# Fitting a nanobody to O13800

The nanobody covers an exposed strand edge on its target, the protein with UniProt accession O13800. A hydrophobic patch lies to one side of the strand, and a helix rich in acidic residues lies to the other.

Target sequence: MNQVTQFSGNSANLMLYWILKSYYSRFDRIMWIDTLGTFNPAALPLPCLEKTMLVRSFDAQGLKDAVDELESNLKSSEDQAYALCIDSFSNPIGLLMAQGNISFAHAFMMTLGRKCRILTRKFRLAVYLSTSLVYIKQLHLSKPALGNSWPFCLDHSYILEDQQHNKCLVHCNQSRKDLLGCSQLFLLLKGSFTHEYLTIDFYNGTPVSVSSKLHVSPSLYHSSTLNSPS

Starting nanobody: DVQLVESGGGLVQPGGSLRLSCAASGRTFSSYAVGWFRQAPGKEREFIGAITSSGGSEYYAVSEKGRFTISRDNSKNTLYLQMNSLRPEDTAVYYCAAKEYFTAVSYSDYDYWGQGTLVTVSS

Numbering is sequential along each chain and follows no antibody scheme. Every structure here is computed, and every effect comes from comparing predicted interfaces rather than from measurement.

At the start, binder E58 and Y60 pair their backbones with target R56 and L54, while binder V62 rests in the hydrophobic patch. Each step mutates the current lead, the best binder design so far.

## The strand edge and acidic helix

We begin with T52->S/S53->G/E58->Y in CDR2. Binder T52 and S53 have no stable contacts, while E58 forms a salt bridge with target R56 and leans on F58. True or false: these mutations strengthen binding?

False; predicted binding gets weaker, and the starting design stays. Binder Y58 retains the backbone pairing and packing but cannot form the salt bridge. That loss is a plausible cause, although glycine may also loosen the loop.

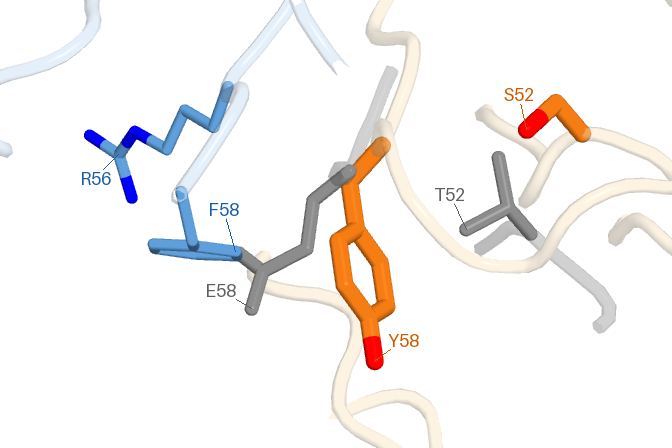
E58->Y and T52->S are shown with target R56 and F58, with old side chains gray, new ones orange and target residues blue. In every panel, a dashed line is a polar contact in that particular model; the description keeps to bonds found in a majority of the models.

Binder S54 has no lasting partner, and T103 only grazes target E69. Should S54->R/T103->R be considered a downgrade from the current lead?

No, it is a predicted upgrade, and both mutations carry forward. Binder R54 lies against target Q61 and forms a salt bridge with D65, while binder R103 still only grazes target E69. Positive charge probably suits this acidic surface, but neither arginine can be credited alone.

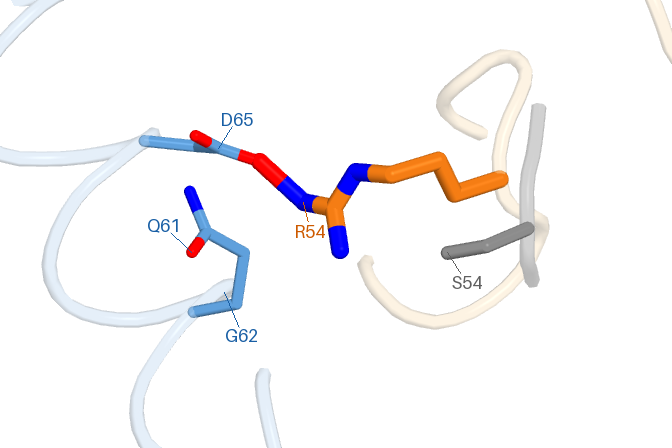
S54->R is shown with target Q61, G62 and D65.

## The two flanks of the strand

Binder K65, in the framework, rests on target L46 and L49, while S106 in CDR3 has no regular contact. How does K65->Y/S106->F change affinity?

The prediction leaves it about unchanged, so neither mutation is kept. Binder Y65 reaches target F39, L54 and R56, and binder F106 meets target M31, M53, E69 and N73. Losses elsewhere, including the salt bridge to target D65, may offset these gains.

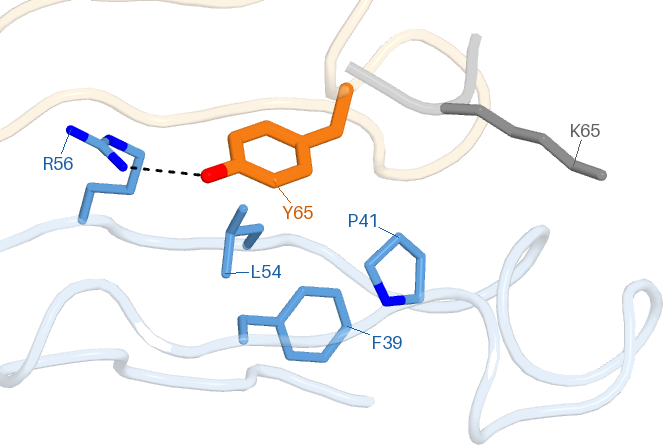
K65->Y is shown with target F39, P41, L54 and R56, with the old binder superimposed on the new pose.

Binder R54 touches target Q61 and pairs with D65. Is R54->Y an improvement over the current lead?

No, it is predicted to be on par, and arginine stays. The tyrosine finds no stable partner, but binder V62 gains a backbone hydrogen bond to target T52. The salt bridge thus appears dispensable, perhaps because the interface adjusts around its loss.

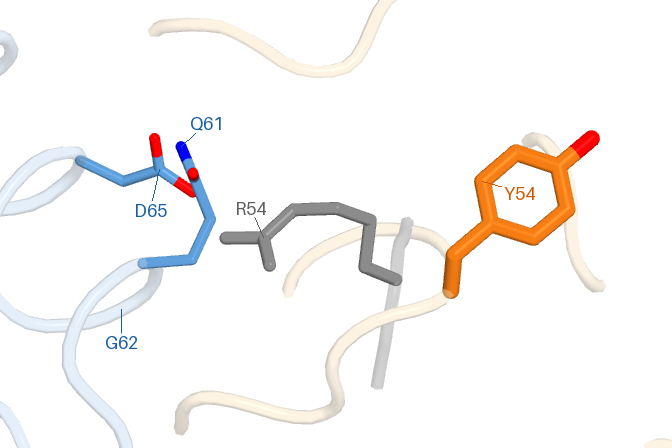
R54->Y is shown with target Q61, G62 and D65.

In the current lead, binder V62 sits against target L49, T52 and L54. True or false: V62->L strengthens binding?

True, predicted binding improves, and leucine joins the current lead. It holds those contacts, reaches target F39 and makes a backbone hydrogen bond with target T52. Valine manages the same contacts in some other models, so the likely advantage is that a larger hydrophobic side chain fills the patch more snugly.

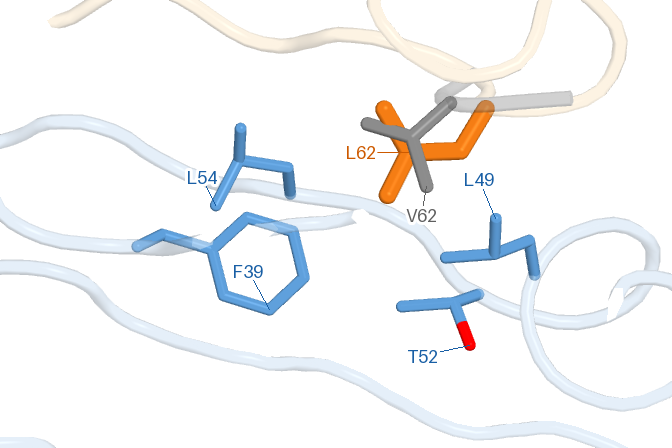
V62->L is shown with target F39, L49, T52 and L54.

Binder L62 now occupies that patch, K65 touches target L46, and binder S108 has no settled contact. Should L62->V/K65->Y/S108->E count as a downgrade?

Yes, it is a predicted downgrade and is dropped. Valine keeps leucine's partners, binder Y65 meets target F39, P41, L54 and R56, and the glutamate finds none. The contacts alone do not explain the decline, though a looser fit at binder position 62 could contribute.

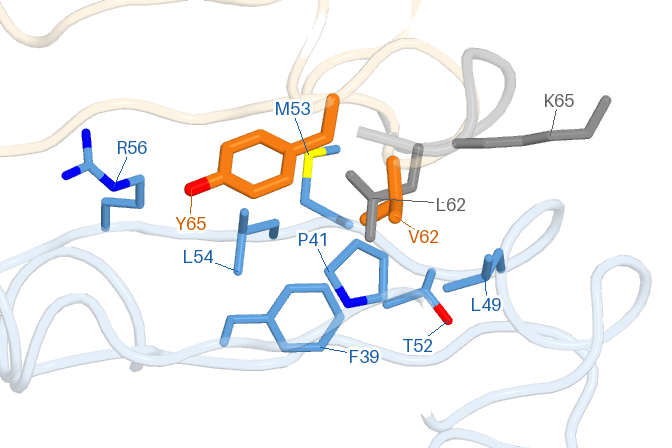
L62->V and K65->Y are shown with target residues including F39, P41, L49, L54 and R56.

## The CDR loops along the strand and helix

Binder G56 has no consistent contact in the current lead, A104 brushes target E69, and binder V105 makes a backbone hydrogen bond to that glutamate. How does G56->N/A104->L/V105->M change affinity?

Predicted affinity stays about the same, and the current lead stands. Binder N56 hydrogen-bonds with target F58 and D59, binder L104 makes a backbone bond to target E69, and the methionine lies on target M53 and E69. Exposed polar groups already bond with water, which may be why new hydrogen bonds bring little.

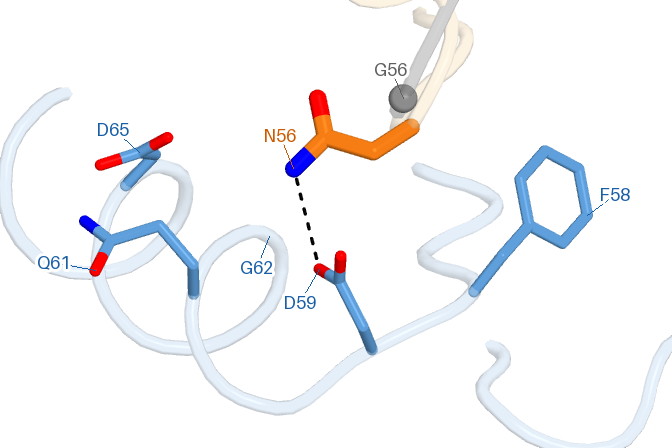
G56->N is shown with target F58, D59, Q61, G62 and D65.

Binder Y59 spans strand and helix, touching target M53, V55 and E69, while binder K65 rests on target L46. Is Y59->F/K65->Y an improvement?

No, it is predicted to be a setback and is discarded. Phenylalanine keeps the old partners and adds target A66, while binder Y65 touches only target P41. Binder Y60 and L62 lose their packing against target L54 and T52, respectively, suggesting a poorer seat on the strand that either mutation could cause.

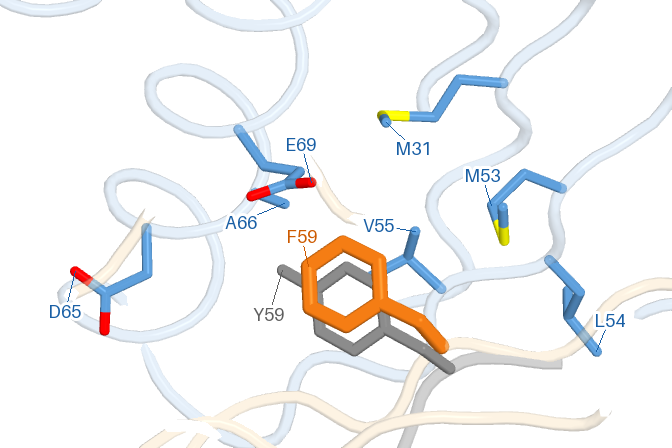
Y59->F is shown with target residues including M53, V55, A66 and E69.

Binder S57 touches and hydrogen-bonds to target S57, while binder G56 remains unengaged. True or false: G56->N/S57->T strengthens binding?

False; modelled binding is essentially unchanged, and the pair is not adopted. The asparagine again bonds with target F58 and D59, but the threonine only skims the surface. Backbone bonds to target T52 and E69 also disappear, so gains and losses may cancel.

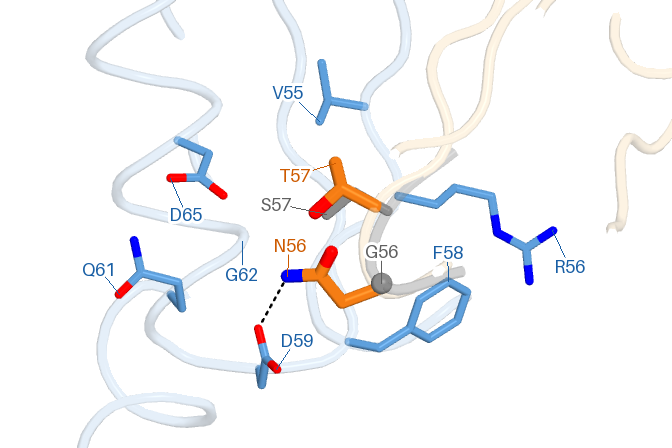
G56->N and S57->T are shown with target residues including V55, F58, D59 and G62.

Next comes S57->T/Y59->F/K99->R/V105->M. Binder S57 and V105 bond to target S57 and E69, respectively, binder Y59 covers target M53, V55 and E69, and binder K99 has no fixed partner. Is this variant a downgrade?

No, it is essentially a lateral move in the prediction, and nothing carries forward. Threonine now bonds to target S57 and D65, phenylalanine trades target M53 for A66, and methionine picks up target M53. Arginine stays unengaged. The packing seems to be redistributed without being improved.

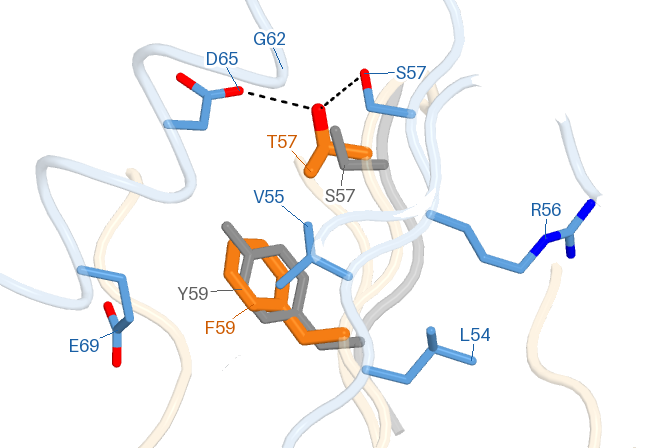
Y59->F and S57->T are shown with target residues including V55, S57, D65 and E69.

Binder G56, Y101 and S106 all lack a persistent contact with the target. How does G56->N/Y101->G/S106->Y change affinity?

It raises predicted affinity slightly, and this variant becomes the current lead. Binder N56 touches and hydrogen-bonds to target D59, and binder Y106 bonds to target N73, although the backbone bond from binder V105 to target E69 is lost. Earlier combinations containing N56 are neutral, so the CDR3 mutations may matter, but their shares cannot be separated.

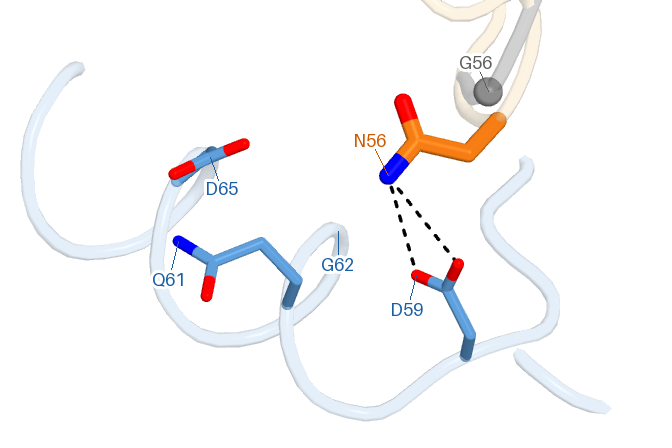
G56->N is shown with target D59, Q61, G62 and D65.

Binder V105 now makes only glancing contact with target M53 and E69. Is V105->K an improvement over the current lead?

No, it is computed to be on par, so valine remains. Lysine lies along target M53 but brings its positive charge near target R29. Repulsion may cancel the benefit of the packing.

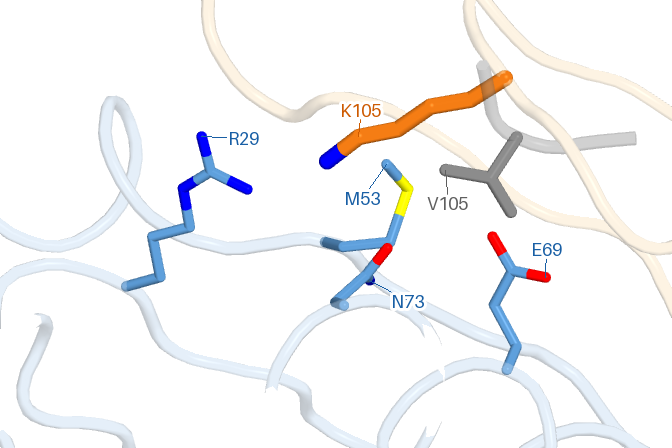
V105->K is shown with target R29, M53, E69 and N73.

Binder Y59 still covers target M53, V55 and E69, and binder F102 leans on target D65. True or false: Y59->F/F102->T strengthens binding?

False; predicted binding weakens, and both original residues stay. Binder F59 keeps the tyrosine's partners and adds target A66, but the threonine loses touch with target D65, and binder R103 ends up near the like-charged target K64. Lost packing and repulsion could both contribute.

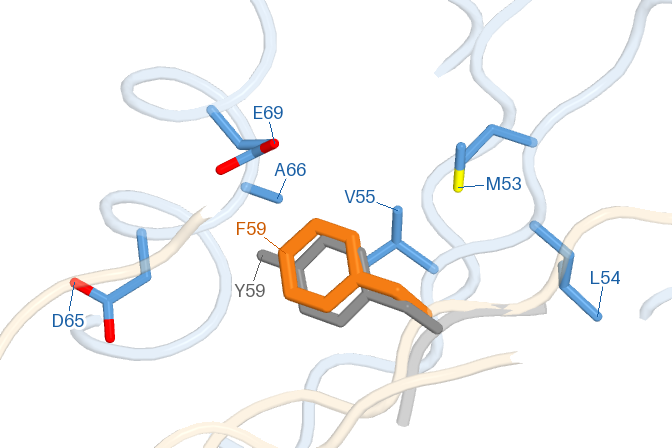
Y59->F is shown with target residues including M53, V55, D65 and E69.

## The hydrophobic patch and CDR3

Binder L62 contacts target F39, L49, T52 and L54, binder K65 rests on target L46 and L49, and binder V105 brushes target M53 and E69. Should L62->V/K65->Y/V105->M be considered a downgrade?

Yes, the prediction is a downgrade, and the current lead holds. Valine stays in the patch, tyrosine shifts to target F39, P41, L54 and R56, and methionine meets target M53, E69 and N73. Despite these many partners, valine and tyrosine may fit the patch less well than leucine and lysine.

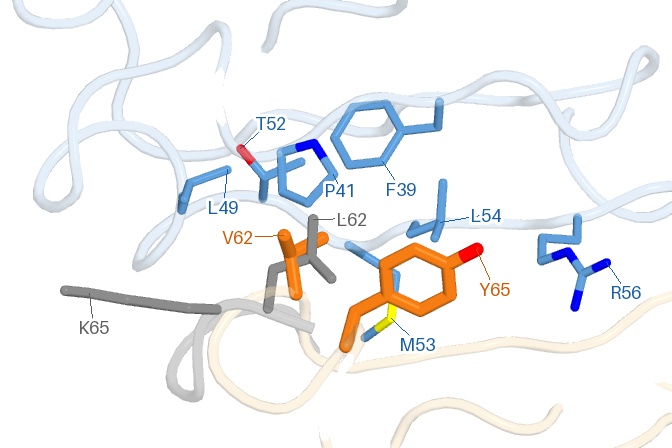
L62->V and K65->Y are shown with target residues including F39, P41, L49, T52 and R56.

Binder L62 and V105 start from those same contacts, and binder F102 lies against target D65. How does L62->V/F102->T/V105->M change affinity?

It is expected to leave affinity about unchanged, and the variant is not kept. Contact with target F39 is lost at binder position 62, and with target D65 at position 102. Methionine settles against target E69, S72 and N73 with a backbone bond to E69, which may compensate.

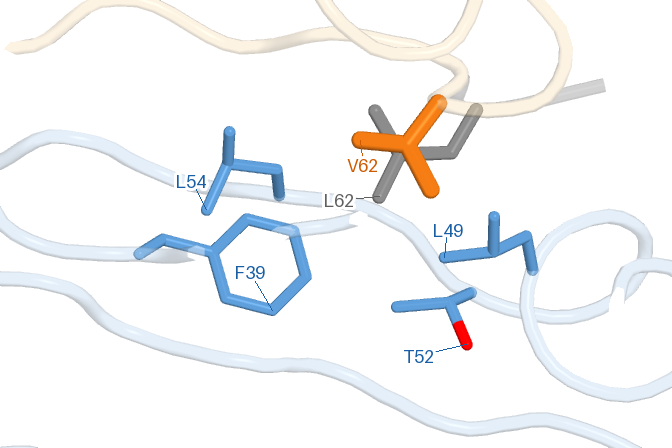
L62->V is shown with target F39, L49, T52 and L54.

## The whole interface

The best design carries S54->R/G56->N/V62->L/Y101->G/T103->R/S106->Y. It is predicted to bind far better than the start, and its interface is modelled with confidence.

Final nanobody: DVQLVESGGGLVQPGGSLRLSCAASGRTFSSYAVGWFRQAPGKEREFIGAITSRGNSEYYALSEKGRFTISRDNSKNTLYLQMNSLRPEDTAVYYCAAKEGFRAVYYSDYDYWGQGTLVTVSS

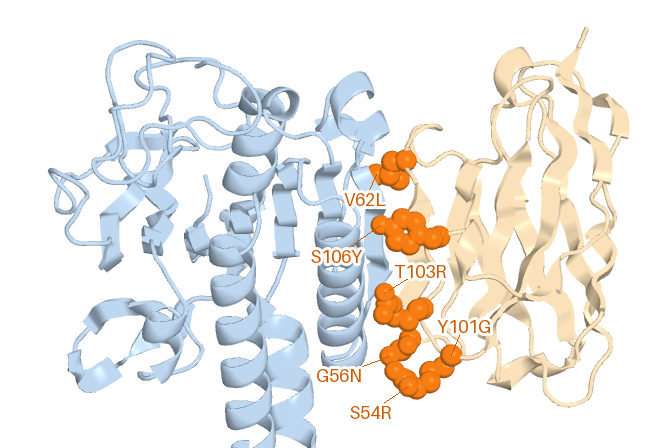
The final complex is shown with the target pale blue, the binder pale orange and side chains that differ from the start as orange spheres.

The predictions favor a binder that pairs with the target strand through the backbones of positions 58, 60 and 62. Glutamate at 58 complements target R56, and tyrosine at binder position 59 spans strand and helix. Leucine at 62, facing target F39, L49, T52 and L54, is the only gain traced to a single mutation. Binder F47 and K65 complete the packing nearby.

Around the acidic helix, the predictions favor positive or hydrogen-bonding side chains, although these gains come only in groups. In the final model, binder R54 meets target D65, binder R103 meets target E69 and S72, and binder N56 and Y106 bond to target D59 and N73, respectively.

The models give no reason to put tyrosine at binder positions 58 or 65, phenylalanine at 59 or threonine at 102, since every combination containing them is neutral or worse. They also favor keeping leucine over valine at 62, and directing positive charge toward the target's acids and away from its R29 and K64.